# Mutating a minibinder against a DUF1797 protein

A phenylalanine on a loop is the landmark of this site on a DUF1797 domain-containing protein from Planococcaceae. Its loop links a helix to a largely polar stretch of strands. All structures and binding outcomes described here are computed, and none is measured in a laboratory.

Target sequence: MSIDYIQKSLETMRYFEKASISETFSNGGTDSYTVHYIHDNLQYEVQCSANEEIILFDSVEAASEWIHIKTNSPATQN

Starting binder: SAADVSPDERKEIIQLAKDKVEWVKENLSGKVAKRELKEQEELVRMLEKGDEDYLDYAVVMWKLDKAAN

Modelled complex:
């Protein structure tokens, strides 16, 4: 999954606050990452399916890079 | 935007949103699945009503997916 696709998906989510929905990213492993934008805080909330951990990012660049690493790193899935 | 798609493309976008509901049911579980399912079902409902904001969102995502594939 390319970082460009992830970044553009997150940018779309930010642009359409009322009509946007959470998006889920995975690479076919056991973990998936569900993201939504909190317009009140201007933050992306990322939640991991495996442990329900929540991580907040202040920028699209930071969130997309983190998701890209997590969805393209087979070592974290073993 | 909604103005950029044909009636046939609009039907495709709605069907893809319905397919995503089924994907969520099959692939996610727990609290994440509950929230995602509620949101995805609302998207389908709003698209079928012709809500312009939801259709604009769905069109952008549809174009992103086509460009990635």
């Amino acid at each position: 999954m390319s970082i460009d696709y992830i970044q553009k998906s997150l940018e779309t989510m930010r642009y359409f606050e009322k009509a946007s929905i959470s998006e889920t990213f995975s690479n076919g492993g056991t973990d998936s990452y569900t993201v939504h934008y909190i317009h009140d805080n201007l933050q992306y909330e990322v939640q991991c399916s495996a442990n329900e951990e929540i991580i907040l990012f202040d920028s699209v660049e930071a969130a997309s890079e983190w998701i890209h690493i997590k969805t393209n790193s087979p070592a974290t899935q073993n | 935007s909604a103005a950029d798609v044909s009636p046939d493309e609009r039907k495709e976008i709605i069907q893809l949103a319905k397919d995503k509901v089924e994907w969520v049911k099959e692939n996610l579980s727990g609290k994440v699945a509950k929230r995602e399912l509620k949101e995805q079902e609302e998207l389908v409902r709003m698209l079928e009503k012709g809500d312009e904001d939801y259709l604009d969102y769905a069109v952008v995502m549809w174009k992103l997916d086509k460009a990635a594939n």

At the start, binder helix 3 lays Y57 and V60 against that phenylalanine, target F16, while binder M61, L64 and A68 follow the target's helix. Binder helix 2 meets the strands and the end of the loop through V32, R35 and E39. Each variant is compared with the parent, the best design so far.

## Q40R

Q: If Q40R is made in binder helix 2, does predicted binding suffer?

A: No, it actually improves. The glutamine only grazes target I21. Arginine rests against I21, hydrogen bonds to the backbone of target S22 and forms a salt bridge with target E23, so its reach and positive charge appear to suit this spot. Binder W23 also gains contact with target T24. This variant becomes the parent.

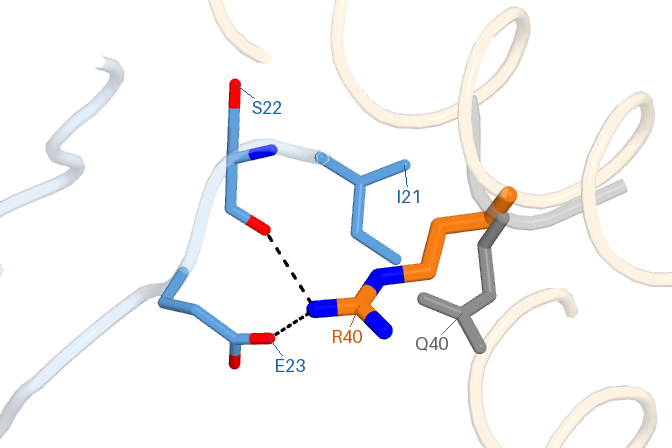
Q40R beside target I21, S22 and E23, with the old side chain gray, the new one orange and target residues blue. Here and below, any dashes link polar atoms that lie close in one sampled model; the discussion ignores those that don't recur across predictions.

## L43I and V60L

Q: Will L43I in helix 2 and V60L in helix 3 let the binder engage the target more strongly?

A: No, far less strongly, the prediction says. Binder position 43 trades a glancing contact with target I21 for one with S20, position 60 still meets target T12 and F16, and contacts along helix 2 rearrange. The new shapes may fit poorly, but neither mutation can be blamed separately. Both are dropped.

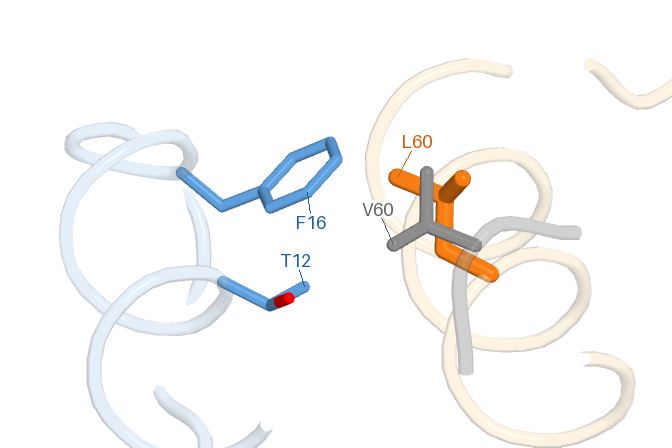
V60L with target T12 and F16.

## R40Y

Q: Is the binder worse than the parent after R40Y?

A: Yes, it is predicted to bind far worse. Tyrosine still leans on target I21 but loses the hydrogen bond to the S22 backbone and the salt bridge with E23. Bulk apparently cannot replace arginine's charged tip, and the binder keeps R40.

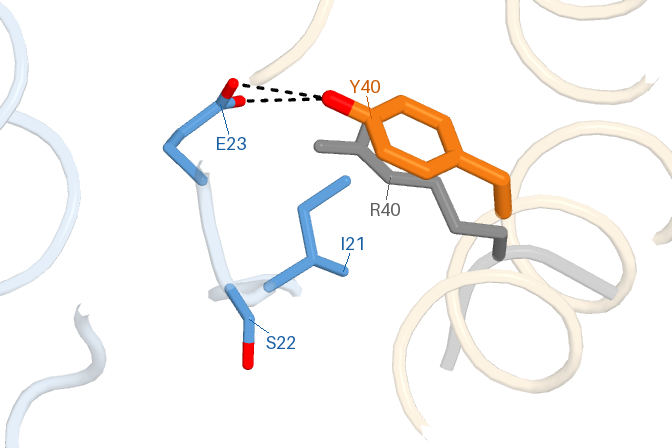
R40Y with target I21, S22 and E23.

## M61I

Q: What is the verdict on M61I in binder helix 3?

A: Detrimental, as modelled. Methionine spans target S9, T12 and E23, whereas isoleucine reaches only T12. The shorter, branched side chain probably cannot stretch between the target's helix and strand. The parent stands.

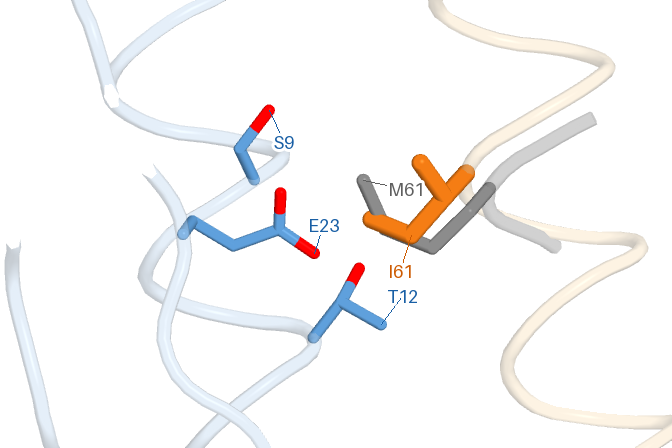
M61I with target S9, T12 and E23.

## R35K

Q: Is binding better after R35K in binder helix 2, or not?

A: Not better; predicted binding is essentially unchanged. Arginine lies against target H36, hydrogen bonds to it and pairs with target E45. Lysine instead hydrogen bonds to target S22, while binder W23 and E36 lose their respective contacts with target T24 and S22. The new bond or the retained charge may compensate. The mutation is not kept.

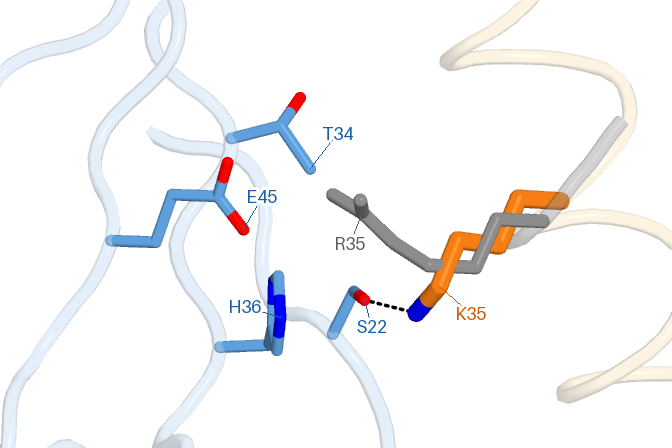
R35K with target S22, T34, H36 and E45.

## R35A

Q: If the binder takes R35A, does binding suffer?

A: Yes, it is expected to suffer. Alanine gives up target H36 and E45 and finds no lasting partner. Binder W23 and E36 lose the same contacts as with lysine, which suggests that the difference lies in having a long, positive side chain at position 35. The arginine stays.

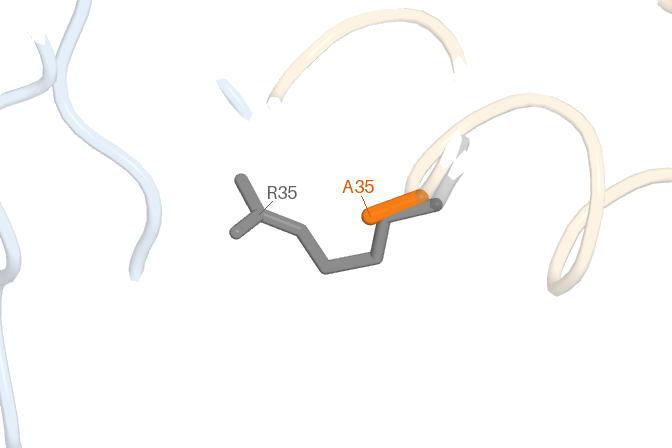
R35A, with the old binder laid onto the new pose and no target residue near enough to draw.

## R40H

Q: Will R40H let the binder engage the target more strongly?

A: No, its computed binding is weaker. Histidine keeps contact with target I21 but loses the bonds to S22 and E23, plausibly because it is shorter and mostly uncharged. New contacts from binder E36 to target S22 and T34, and from binder L43 to target I21, do not make up the loss. The parent stands.

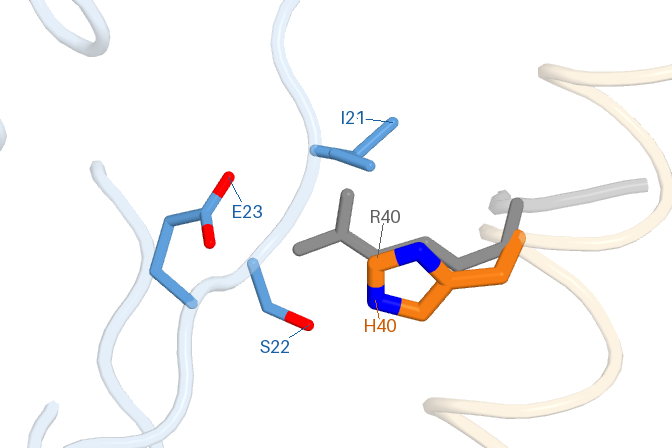
R40H with target I21, S22 and E23.

## L43Y

Q: Is the binder worse than the parent after L43Y in helix 2?

A: No, it is predicted to bind better. Leucine hardly reaches target I21, while the larger tyrosine settles against it, probably covering more of its nonpolar surface. Nearby, binder E36 hydrogen bonds to target S22 and replaces binder V32 against target T34. Binder E39 takes over from R35 in hydrogen bonding to target H36. L43Y joins Q40R in the parent.

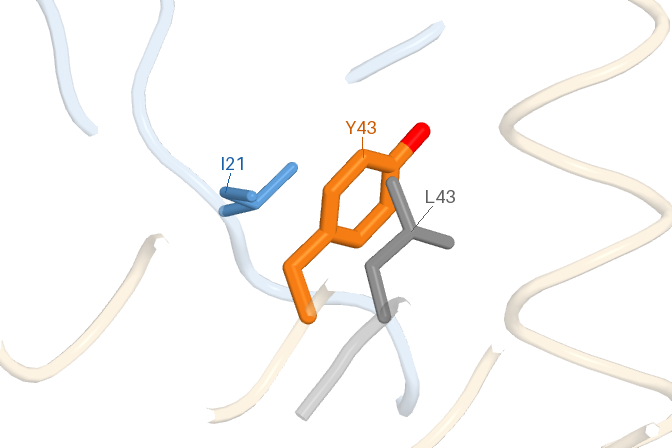
L43Y with target I21.

## V32S

Q: What is the verdict on V32S in binder helix 2?

A: Detrimental to predicted binding. Valine sits against target Q47, which the smaller, polar serine only brushes. Binder R35 and E36 also lose contacts, although E39 gains some with target I21 and S22. Valine's nonpolar bulk may steady this end of the helix on the strands, and it is retained.

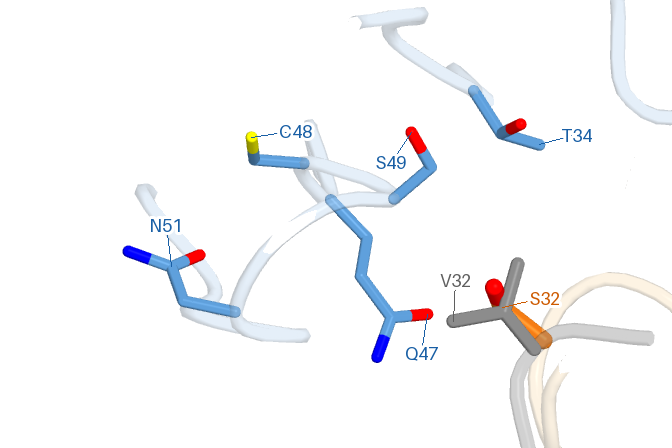
V32S with target T34, Q47, C48, S49 and N51.

## D19N

Q: Is binding better after D19N in binder helix 1, or not?

A: Not better; it is modelled as about the same. Neither aspartate nor asparagine keeps in touch with the target, so removing this negative charge seems to matter little. The parent is unchanged.

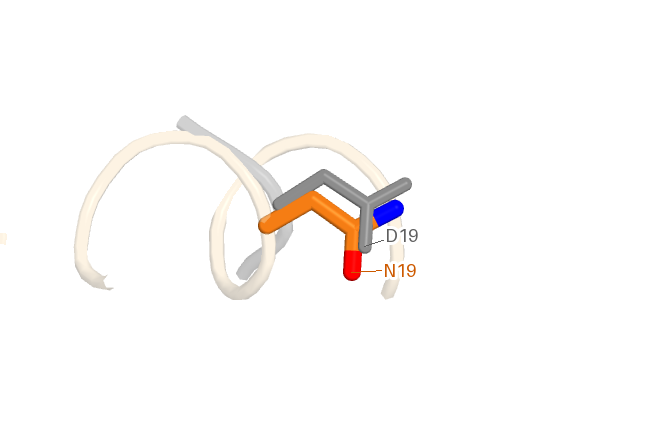
D19N, with no target residue near enough to draw.

## D19N and V32S

Q: If D19N and V32S are made together in the binder, does binding suffer?

A: Yes, predicted binding suffers. Binder N19 stays clear of the target, and S32 only skims target Q47 and E52, in place of valine's firm contact with Q47. Neighbouring contacts shift much as with V32S alone, making serine the likely cause. The pair is dropped.

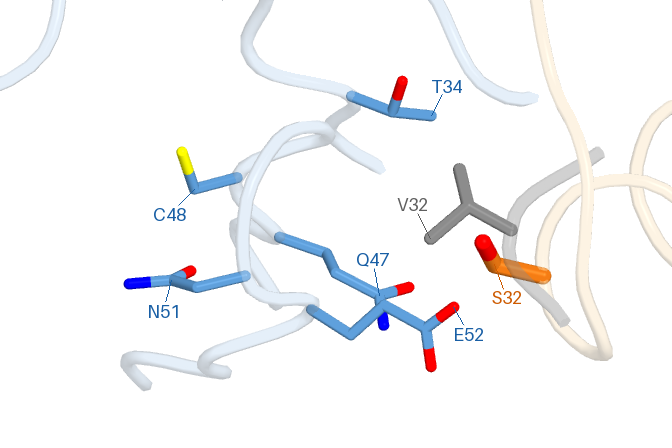
V32S with target T34, Q47, C48, N51 and E52.

## K31R

Q: Will K31R in helix 2 let the binder engage the target more strongly?

A: No, about as strongly in the prediction. Lysine scarcely meets target E52, whereas arginine lies against it, forms a salt bridge and adds a hydrogen bond involving backbone. These gains bring no clear benefit, perhaps because water competes for the charged groups. The binder keeps K31.

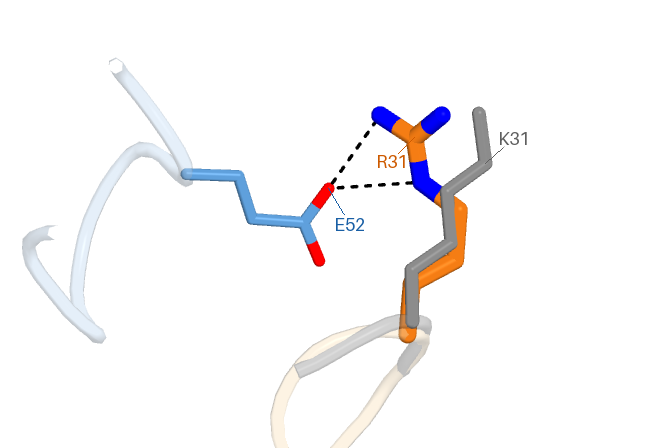
K31R with target E52.

## D53Y

Q: Is the binder worse than the parent after D53Y in helix 3?

A: No, it is expected to bind about the same. Aspartate grazes target F16, K18 and A19. Tyrosine covers them and hydrogen bonds to the backbone of target E17 and K18. Binder R40 and Y54 gain hydrogen bonds too, but R40 lets go of target I21 and E23, and binder Y57 leaves target A19. Gains and losses may cancel, and the mutation is not kept.

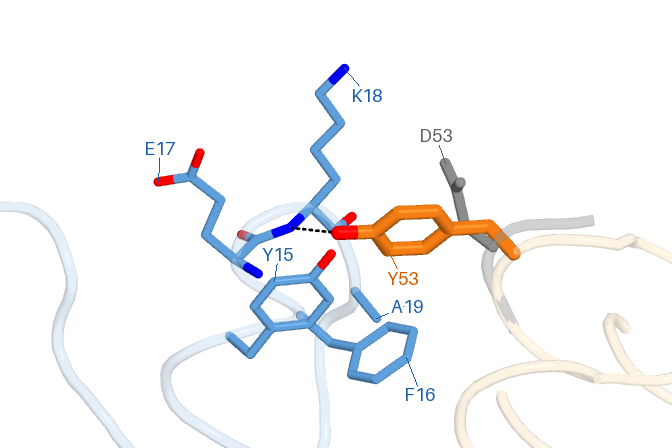
D53Y with target Y15, F16, E17, K18 and A19.

## D19N and E36I

Q: What is the verdict on D19N in binder helix 1 together with E36I in helix 2?

A: Beneficial, as computed. Glutamate hydrogen bonds to target S22 and touches T34, while isoleucine keeps only T34, whose methyl group may suit a nonpolar neighbour. Binder E39 moves from target H36 to I21 and S22, and binder R35 leaves target H36 and E45 to hydrogen bond with Q47.

Binder position 19 still has no lasting contact, and D19N alone is neutral on the same parent, so E36I probably supplies the gain. Both mutations enter the parent.

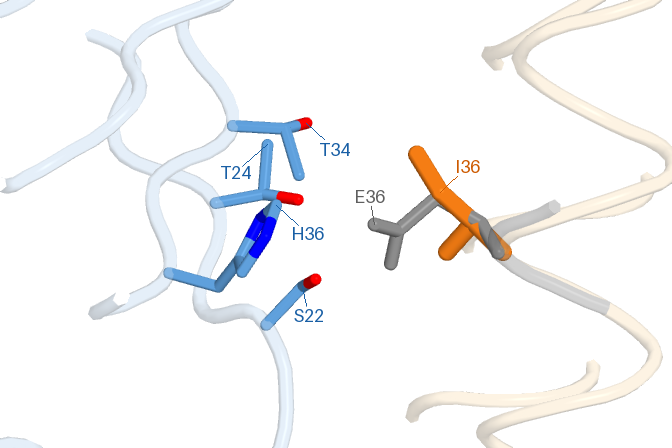
E36I with target S22, T24, T34 and H36.

## V60M

Q: Is binding better after V60M in binder helix 3, or not?

A: It is not; the prediction is worse. Methionine meets target T12 and F16 just as valine does, but binder Y57 loses contact with target I21. A longer side chain may disturb how the helix sits, which would also fit the earlier variant containing V60L. Valine stays.

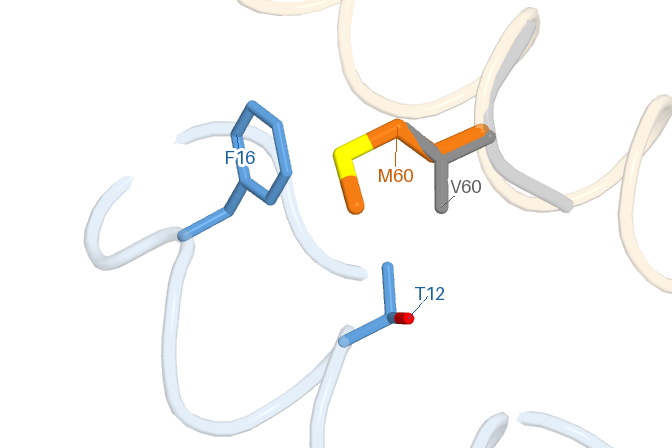
V60M with target T12 and F16.

## R40Y and Y43L

Q: If R40Y and Y43L are both made in binder helix 2, does binding suffer?

A: Yes, modelled binding suffers greatly. Both positions still touch target I21. Binder Y40 also hydrogen bonds to target T24 and the S22 backbone, but cannot form the salt bridge with E23. Earlier variants favor arginine at 40 and tyrosine at 43, so both mutations may contribute. Neither is kept.

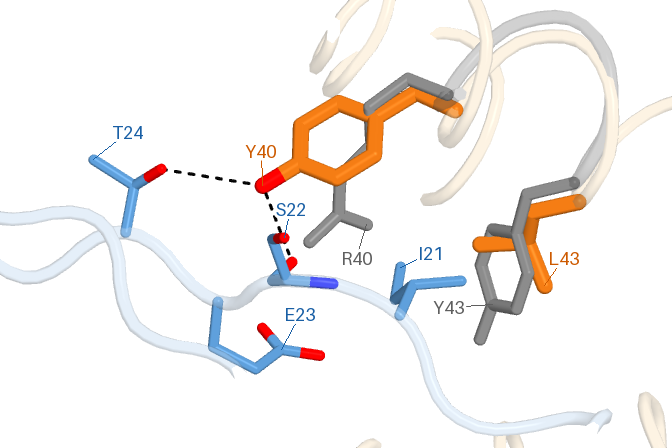
R40Y and Y43L with target I21, S22, E23 and T24.

## What this target wants from a binder

The best design carries D19N, E36I, Q40R and L43Y, and is predicted to bind far better than the start.

Final binder: SAADVSPDERKEIIQLAKNKVEWVKENLSGKVAKRILKEREEYVRMLEKGDEDYLDYAVVMWKLDKAAN

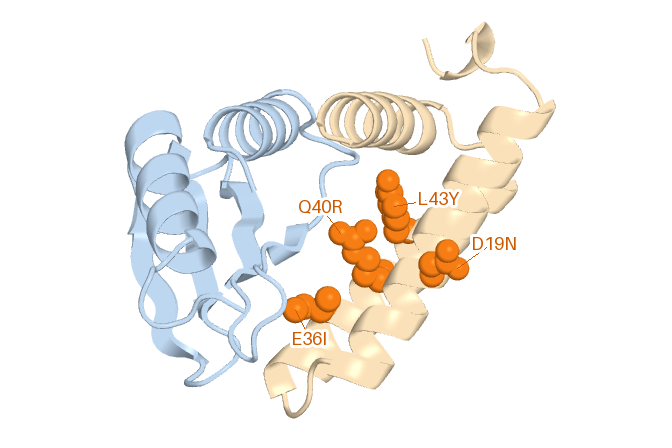
The whole final complex, with the target pale blue, the binder pale orange and side chains that differ from the start as orange spheres.

The predictions favor a binder whose helix 2 grips target I21, S22 and E23. That means arginine at binder position 40 to reach E23 and tyrosine at 43 to cover I21, with binder E39 hydrogen bonding to S22. Facing the strands, they favor valine at binder position 32, probably nonpolar isoleucine at 36, and a long, positive side chain at 35.

On binder helix 3, they favor compact valine at 60 against target T12 and F16, and flexible methionine at 61. Binder Y57 spans the target's helix and loop, and binder L64 and A68 meet target Y5, though no variant tests these positions.

The predictions argue against tyrosine or histidine at binder position 40, serine at 32, alanine at 35, isoleucine at 61 and extra length at 60. Added contacts from binder positions 31 and 53 bring no clear predicted gain, so a new contact is best judged alongside what happens across the rest of the interface.